The target is a bacterial DUF4440 domain-containing protein.

Target sequence: MLATTPLEAVKELDDALERGDLEAVLSFYEDDAVVVVEPGRLARGKKDLGEFFTYLFTLTPSARQIKTRVIEAGNIALFISKWVFSGFDGNGQPISREAIATCVFRKNADEKWRLVIDNSFGPAILETTDP

Starting nanobody (VHH), numbered sequentially along the chain: QVQLQESGGGLVQAGDSLRLSCAASGRLSSKDAMGWFRQAPGKEREFVAASGSVPVLRDSVKGRFTISRNNAKNTVYLQMNSLKPEDTAVYYCVAIVRRGDDPFSFGPLDFYWGQGTQVTVSS

Backbone model:
Amino acid sequence: MLATTPLEAVKELDDALERGDLEAVLSFYEDDAVVVVEPGRLARGKKDLGEFFTYLFTLTPSARQIKTRVIEAGNIALFISKWVFSGFDGNGQPISREAIATCVFRKNADEKWRLVIDNSFGPAILETTDP
Amino acid sequence: QVQLQESGGGLVQAGDSLRLSCAASGRLSSKDAMGWFRQAPGKEREFVAASGSVPVLRDSVKGRFTISRNNAKNTVYLQMNSLKPEDTAVYYCVAIVRRGDDPFSFGPLDFYWGQGTQVTVSS
């Protein structure tokens, strides 16, 4: 509920994702947050993020953080994680993807950490071509 | 392109059951997702259930609600048992159409929403 560290925020966000709680998921993002939804493609703002997460819910999502590092500088934090997304596609086939996330959090006046940049694909975005 | 028509809402007492239906017209394949959201007064629209190949339900309704889909009729159903006053909301059907074949390609998603059907559960 109260996310006093970036890692606590990620754990609560992962739980909200798994239970399909859109309001809870979005509460971990700044209003102007940017999410890398795939290499070369960004989602911005409440409407786009809401659509992205609604789609994710249809995949029966589970997120597991394998190894994490957090670097804090004042009210900004760099979160780096080796993690796995698991789920099922529309035909019931299991799907999974392992990635290295590089995300930026900000600690706000309410002492809560929220995502500013959610790059769940990390350096892999360097390997994309322009759309 | 896809039009959705919900039915089955109404006023019931706590403990009762209701079955919501949502029929889609237009082009919708079995790989496209269908599901249900709800919105209580003064609250944000919240996810209730989705019918892919594996049903997904929000935790607060697991064990009480069931989602099913008839692909031949492009119709999704939400069976709501043991209704509680906190289930009172407008229930919206959604269809989510992915333009590509890659399930991890989140770019151009087309969302189609129904008009909503009211469910009121009196205590």

All structures and binding outcomes described here are computed, and none comes from an experiment.

The first variant combines V54I in the nanobody's CDR2 with D102L and P103L in CDR3, and is predicted to bind worse than the starting design. The mutations add aliphatic bulk while removing a negative charge and a backbone-constraining proline. Neither design can be placed reliably on the target, so contacts cannot explain the difference. The starting design remains the current lead.

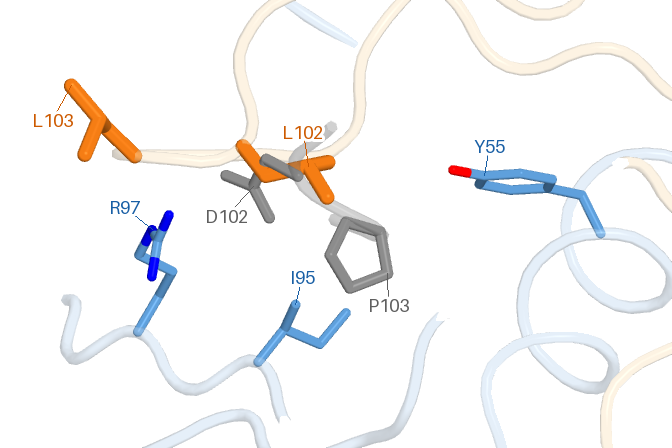
D102L and P103L with target Y55, I95 and R97, the earlier binder superposed on the new pose, with old side chains in gray, new ones in orange and target residues in blue. In every panel, a dashed line is a polar contact in that particular model; the discussion ignores those that don't recur across predictions.

V54T on its own leaves predicted affinity about the same. Threonine keeps the branched shape of valine and replaces a methyl group with a hydroxyl. The binding mode is still uncertain, and the mutation is not kept.

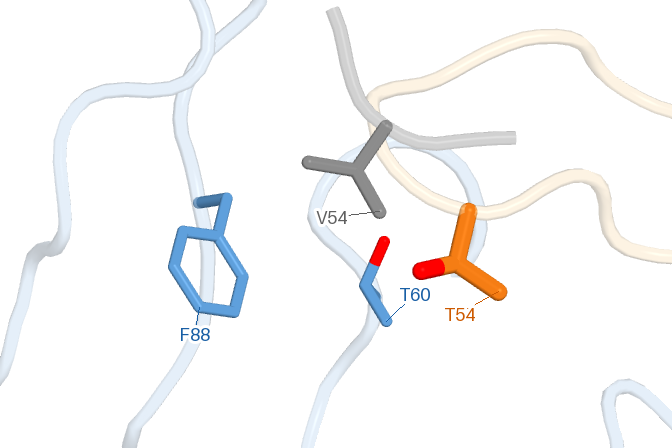
V54T with target T60 and F88.

With R58K in CDR2, the nanobody is predicted to bind better. The model now settles on a binding mode, in which K58 only grazes target E23. Lysine retains the positive charge with a smaller end group, but so marginal a contact does not account for the gain. This variant becomes the current lead.

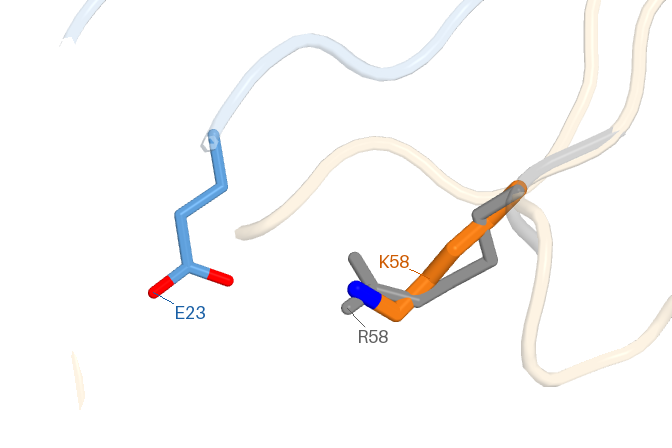
R58K with target E23, the earlier binder superposed on the new pose.

Adding R98Y in CDR3 is predicted to be harmful. In the current lead, R98 lies against target Y55 and hydrogen-bonds to it, whereas the variant has no dependable placement. A rigid aromatic ring may be unable to reproduce that polar contact in the space available. The mutation is dropped.

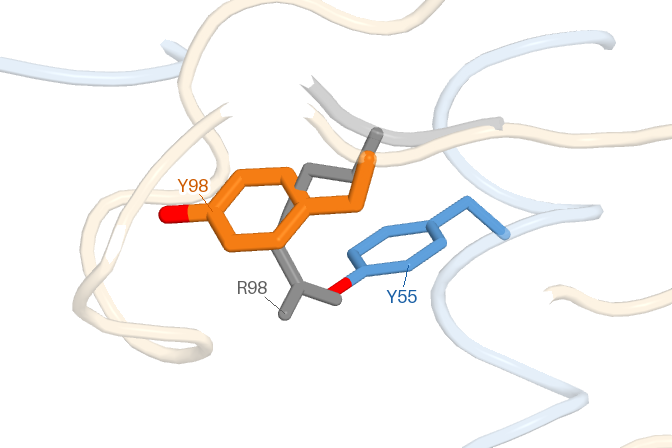
R98Y with target Y55.

The CDR2 mutation S53G is predicted to be harmless, with no clear benefit. S53 makes only glancing contact with target T58, T60, F88, D89 and G92, and glycine is similarly peripheral. Binder V56 moves from target F57 to T60, and binder P103 meets target D89. The serine side chain seems to contribute little in this background, and the current lead is unchanged.

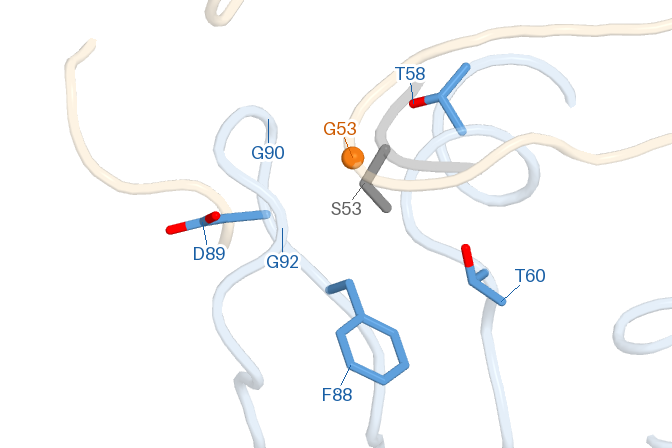
S53G with target T58, T60, F88, D89, G90 and G92.

When S30D in CDR1, V56L in CDR2 and F111Y in CDR3 are made together, predicted affinity falls. Beforehand, S30 skims target G90 and N91, V56 rests on target F57, and F111 lies against target E51 and T54. Afterwards the binding mode is unresolved. The new charge or the extra bulk at either packed position could be responsible, and none of the mutations is retained.

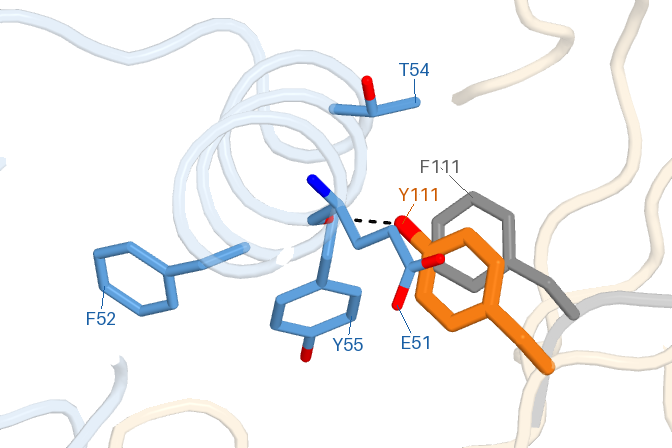
F111Y with target E51, F52, T54 and Y55.

The CDR3 variant L109V is predicted to bind far better. Leucine and valine both pack against target Y55, while elsewhere binder P103 gains contact with target D89 and binder P108 leaves target R41. The shorter, β-branched side chain may let the loop settle more favorably around the tyrosine, although these modest changes do not fully explain so large an effect. L109V joins R58K in the current lead.

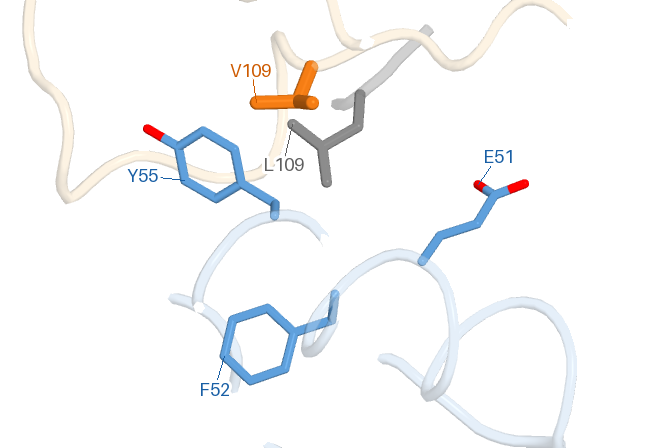
L109V with target E51, F52 and Y55.

With I96M, also in CDR3, predicted affinity falls sharply. I96 sits against target Y55, and the longer methionine also reaches target T54 and T58. New contacts form with target F85, F88 and N91, but binder F47 separates from target L22 and F57, and binder D59 loses its salt bridge to target R19. Methionine plausibly pries open one side of the interface, so a wider reach need not mean a better fit. Isoleucine stays.

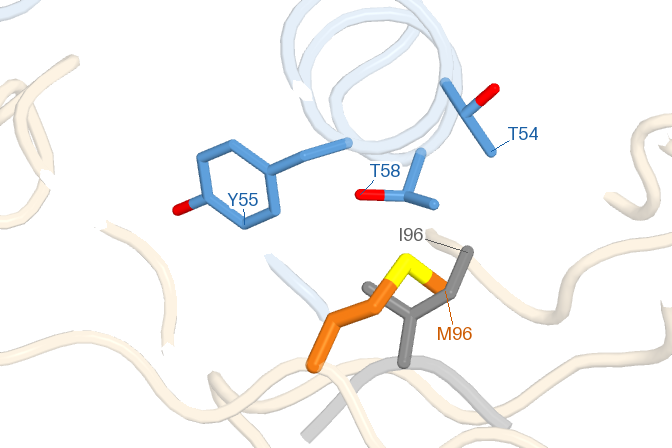
I96M with target T54, Y55 and T58.

The CDR3 combination of I96L, F104S and S105L is predicted to bind far worse. L96 keeps target Y55 and adds T54. F104 had spread across target F85, I95, S96 and R97, whereas serine merely brushes target E38. L105 covers target F85 and I95 and makes a backbone hydrogen bond to Y55, but gives up the serine's bond to E38. Binder D102 loses its salt bridge to target R97, and binder P103 its hold on target Y55 and I95. Removal of the aromatic ring is a plausible cause, though it is not isolated here. The variant is discarded.

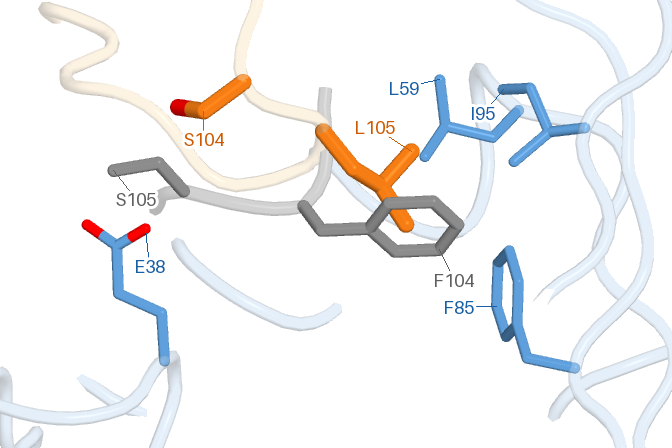
F104S and S105L with target E38, L59, F85 and I95, the earlier binder superposed on the new pose.

Combining V54G and K58A in CDR2 with S105A in CDR3 leaves predicted affinity essentially unchanged. Position 54 loosens its contact with target T60, position 58 loses its faint contacts, and position 105 trades the hydrogen bond to target E38 for a backbone bond to target Y55. Binder S53 now hydrogen-bonds to the backbone of target T58 and meets F88, while binder P103 releases target Y55, D89 and I95. Gains and losses may cancel, and the current lead stands.

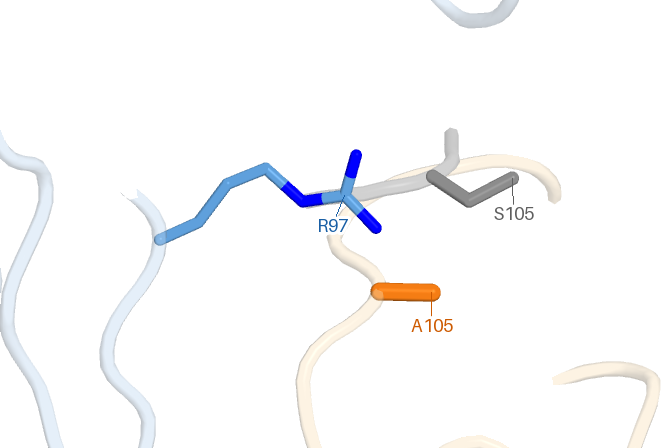
S105A with target R97, the earlier binder superposed on the new pose.

G107H in CDR3 is predicted to be neutral. Glycine hydrogen-bonds to target E38 through its backbone, and histidine also bonds to E38 while lying against it and target R41. There appears to be room for a polar ring beside these charged residues, but the added contact brings no clear advantage, and glycine is kept.

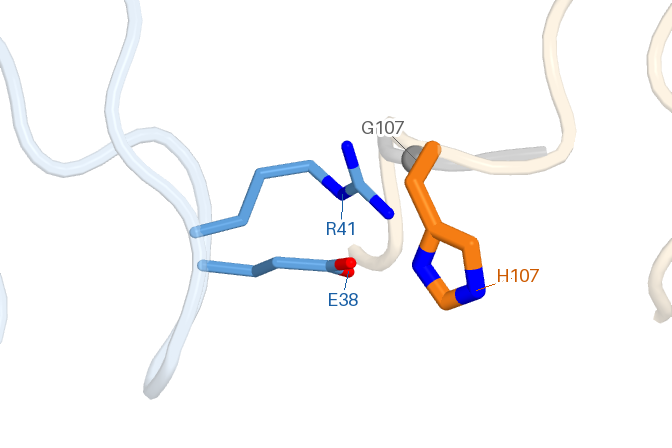
G107H with target E38 and R41.

With R98N in CDR3, predicted affinity rises substantially. Asparagine preserves a hydrogen bond to target Y55 without the packing that arginine provided. Taken with R98Y, this suggests that the site suits a compact polar group, which may supply the bond without the cost of accommodating a bulky or charged side chain. R98N is carried into the current lead.

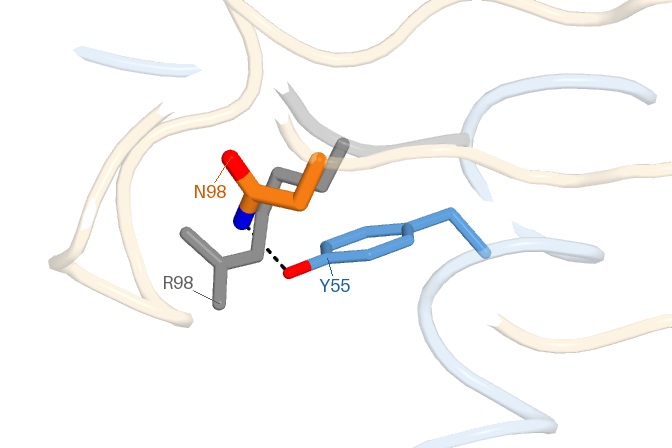
R98N with target Y55.

A variant carrying V54G and L57Y in CDR2 and P108A in CDR3 is predicted to bind better. The mutated residues themselves do little at the interface: position 54 stays in light contact with target T60, Y57 grazes target G20 as well as R19, and position 108 has no persistent partner before or after. Binder D59 loses some packing against target R19, but binder S53 gains hydrogen bonds to the target backbone at T58 and T60. The T58 bonds also appeared in the earlier variant containing V54G, so glycine may free the neighboring backbone to approach the target. That variant was neutral overall, however, and no single mutation can be credited. All three enter the current lead.

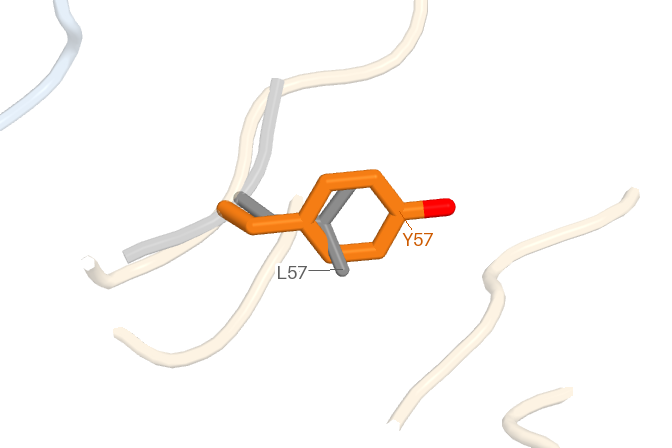
L57Y, with no target residue near enough to be drawn.

Together, Y57R in CDR2 and F104M and F111A in CDR3 are predicted to be very harmful. R57 settles against target E18 and T60, and M104 keeps target F85, I95 and R97 but not S96. A111 no longer reaches target E51, T54 and Y55, which the phenylalanine covered. The nanobody shifts and, despite some new contacts, loses those of its K31 with target G90 and its F47 with target L22, along with the salt bridge from its E44 to target K46. Lost aromatic packing may underlie the shift, but the individual effects cannot be separated. The variant is not adopted.

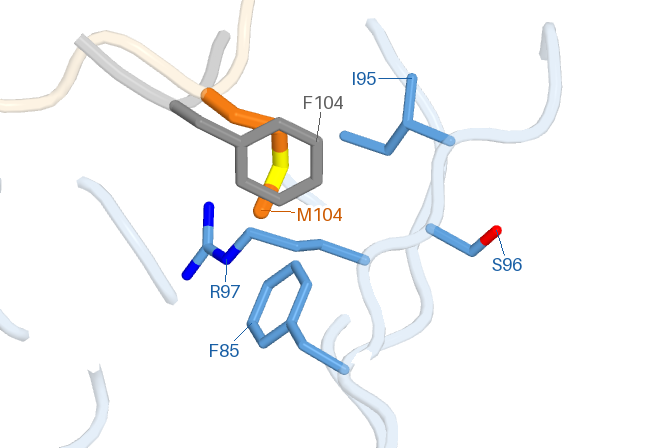
F104M with target F85, I95, S96 and R97.

The single CDR3 mutation F111E gives a nanobody predicted to bind far worse. Glutamate loses the ring's contacts with target T54 and Y55 and places a negative charge next to target E51. Binder S53 also loses its bond to the backbone of target T60, and new packing by binder F37 and I96 evidently does not compensate. Charge repulsion and lost nonpolar contact probably both contribute, and F111 is retained.

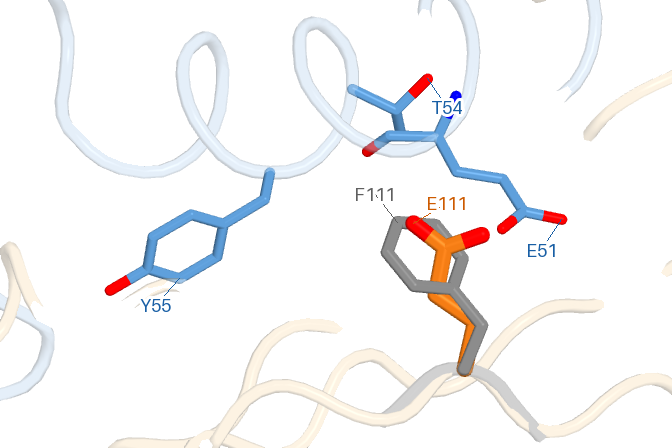
F111E with target E51, T54 and Y55.

The best design overall carries V54G, L57Y, R58K, R98N, P108A and V109 in place of leucine (L109V). It is predicted to bind far better than the starting nanobody, and its interface is modelled with confidence.

Final sequence: QVQLQESGGGLVQAGDSLRLSCAASGRLSSKDAMGWFRQAPGKEREFVAASGSGPVYKDSVKGRFTISRNNAKNTVYLQMNSLKPEDTAVYYCVAIVNRGDDPFSFGAVDFYWGQGTQVTVSS

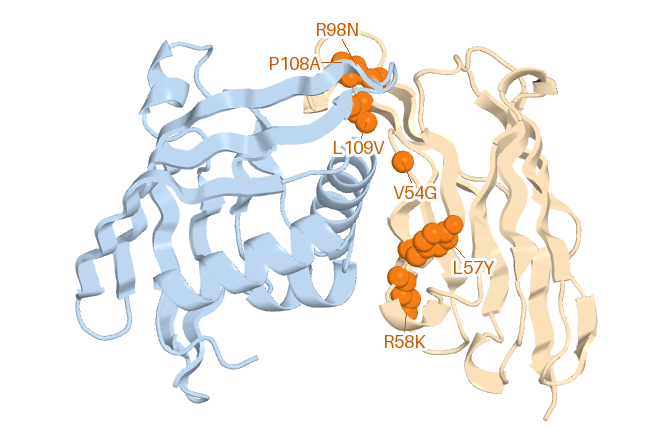
The final complex, with the target in pale blue, the binder in pale orange and side chains that differ from the start as orange spheres.

The predictions favor a binder whose CDR3 closely surrounds target Y55. This calls for compact, branched nonpolar residues at binder I96 and V109, a small hydrogen-bonding residue at N98, and a backbone hydrogen bond from P103. Aromatic rings cover the adjoining surface: binder F111 on target E51, T54 and Y55, binder F104 on target F85 and I95 to R97, and the unvaried binder F106 on target V37, E51, F52 and Y55. Binder residues 105 to 107 hydrogen-bond to target E38, largely through the backbone, and alanine at 105 (with other mutations) and histidine at 107 are tolerated.

Outside CDR3, the favored model has binder S53 bonded to the target backbone at T58 and T60, possibly helped by glycine at 54. Nonpolar binder residues F37, F47 and V56 cover the patch formed by target L22, T54 and F57, and acidic binder residues E44 and D59 pair with target K46 and R19, respectively. The predictions disfavor methionine at binder position 96, tyrosine at 98, a negative charge at 111, and combinations that strip the rings from 104 or 111. Near target Y55, they appear to reward a side chain that fits over one that simply reaches further.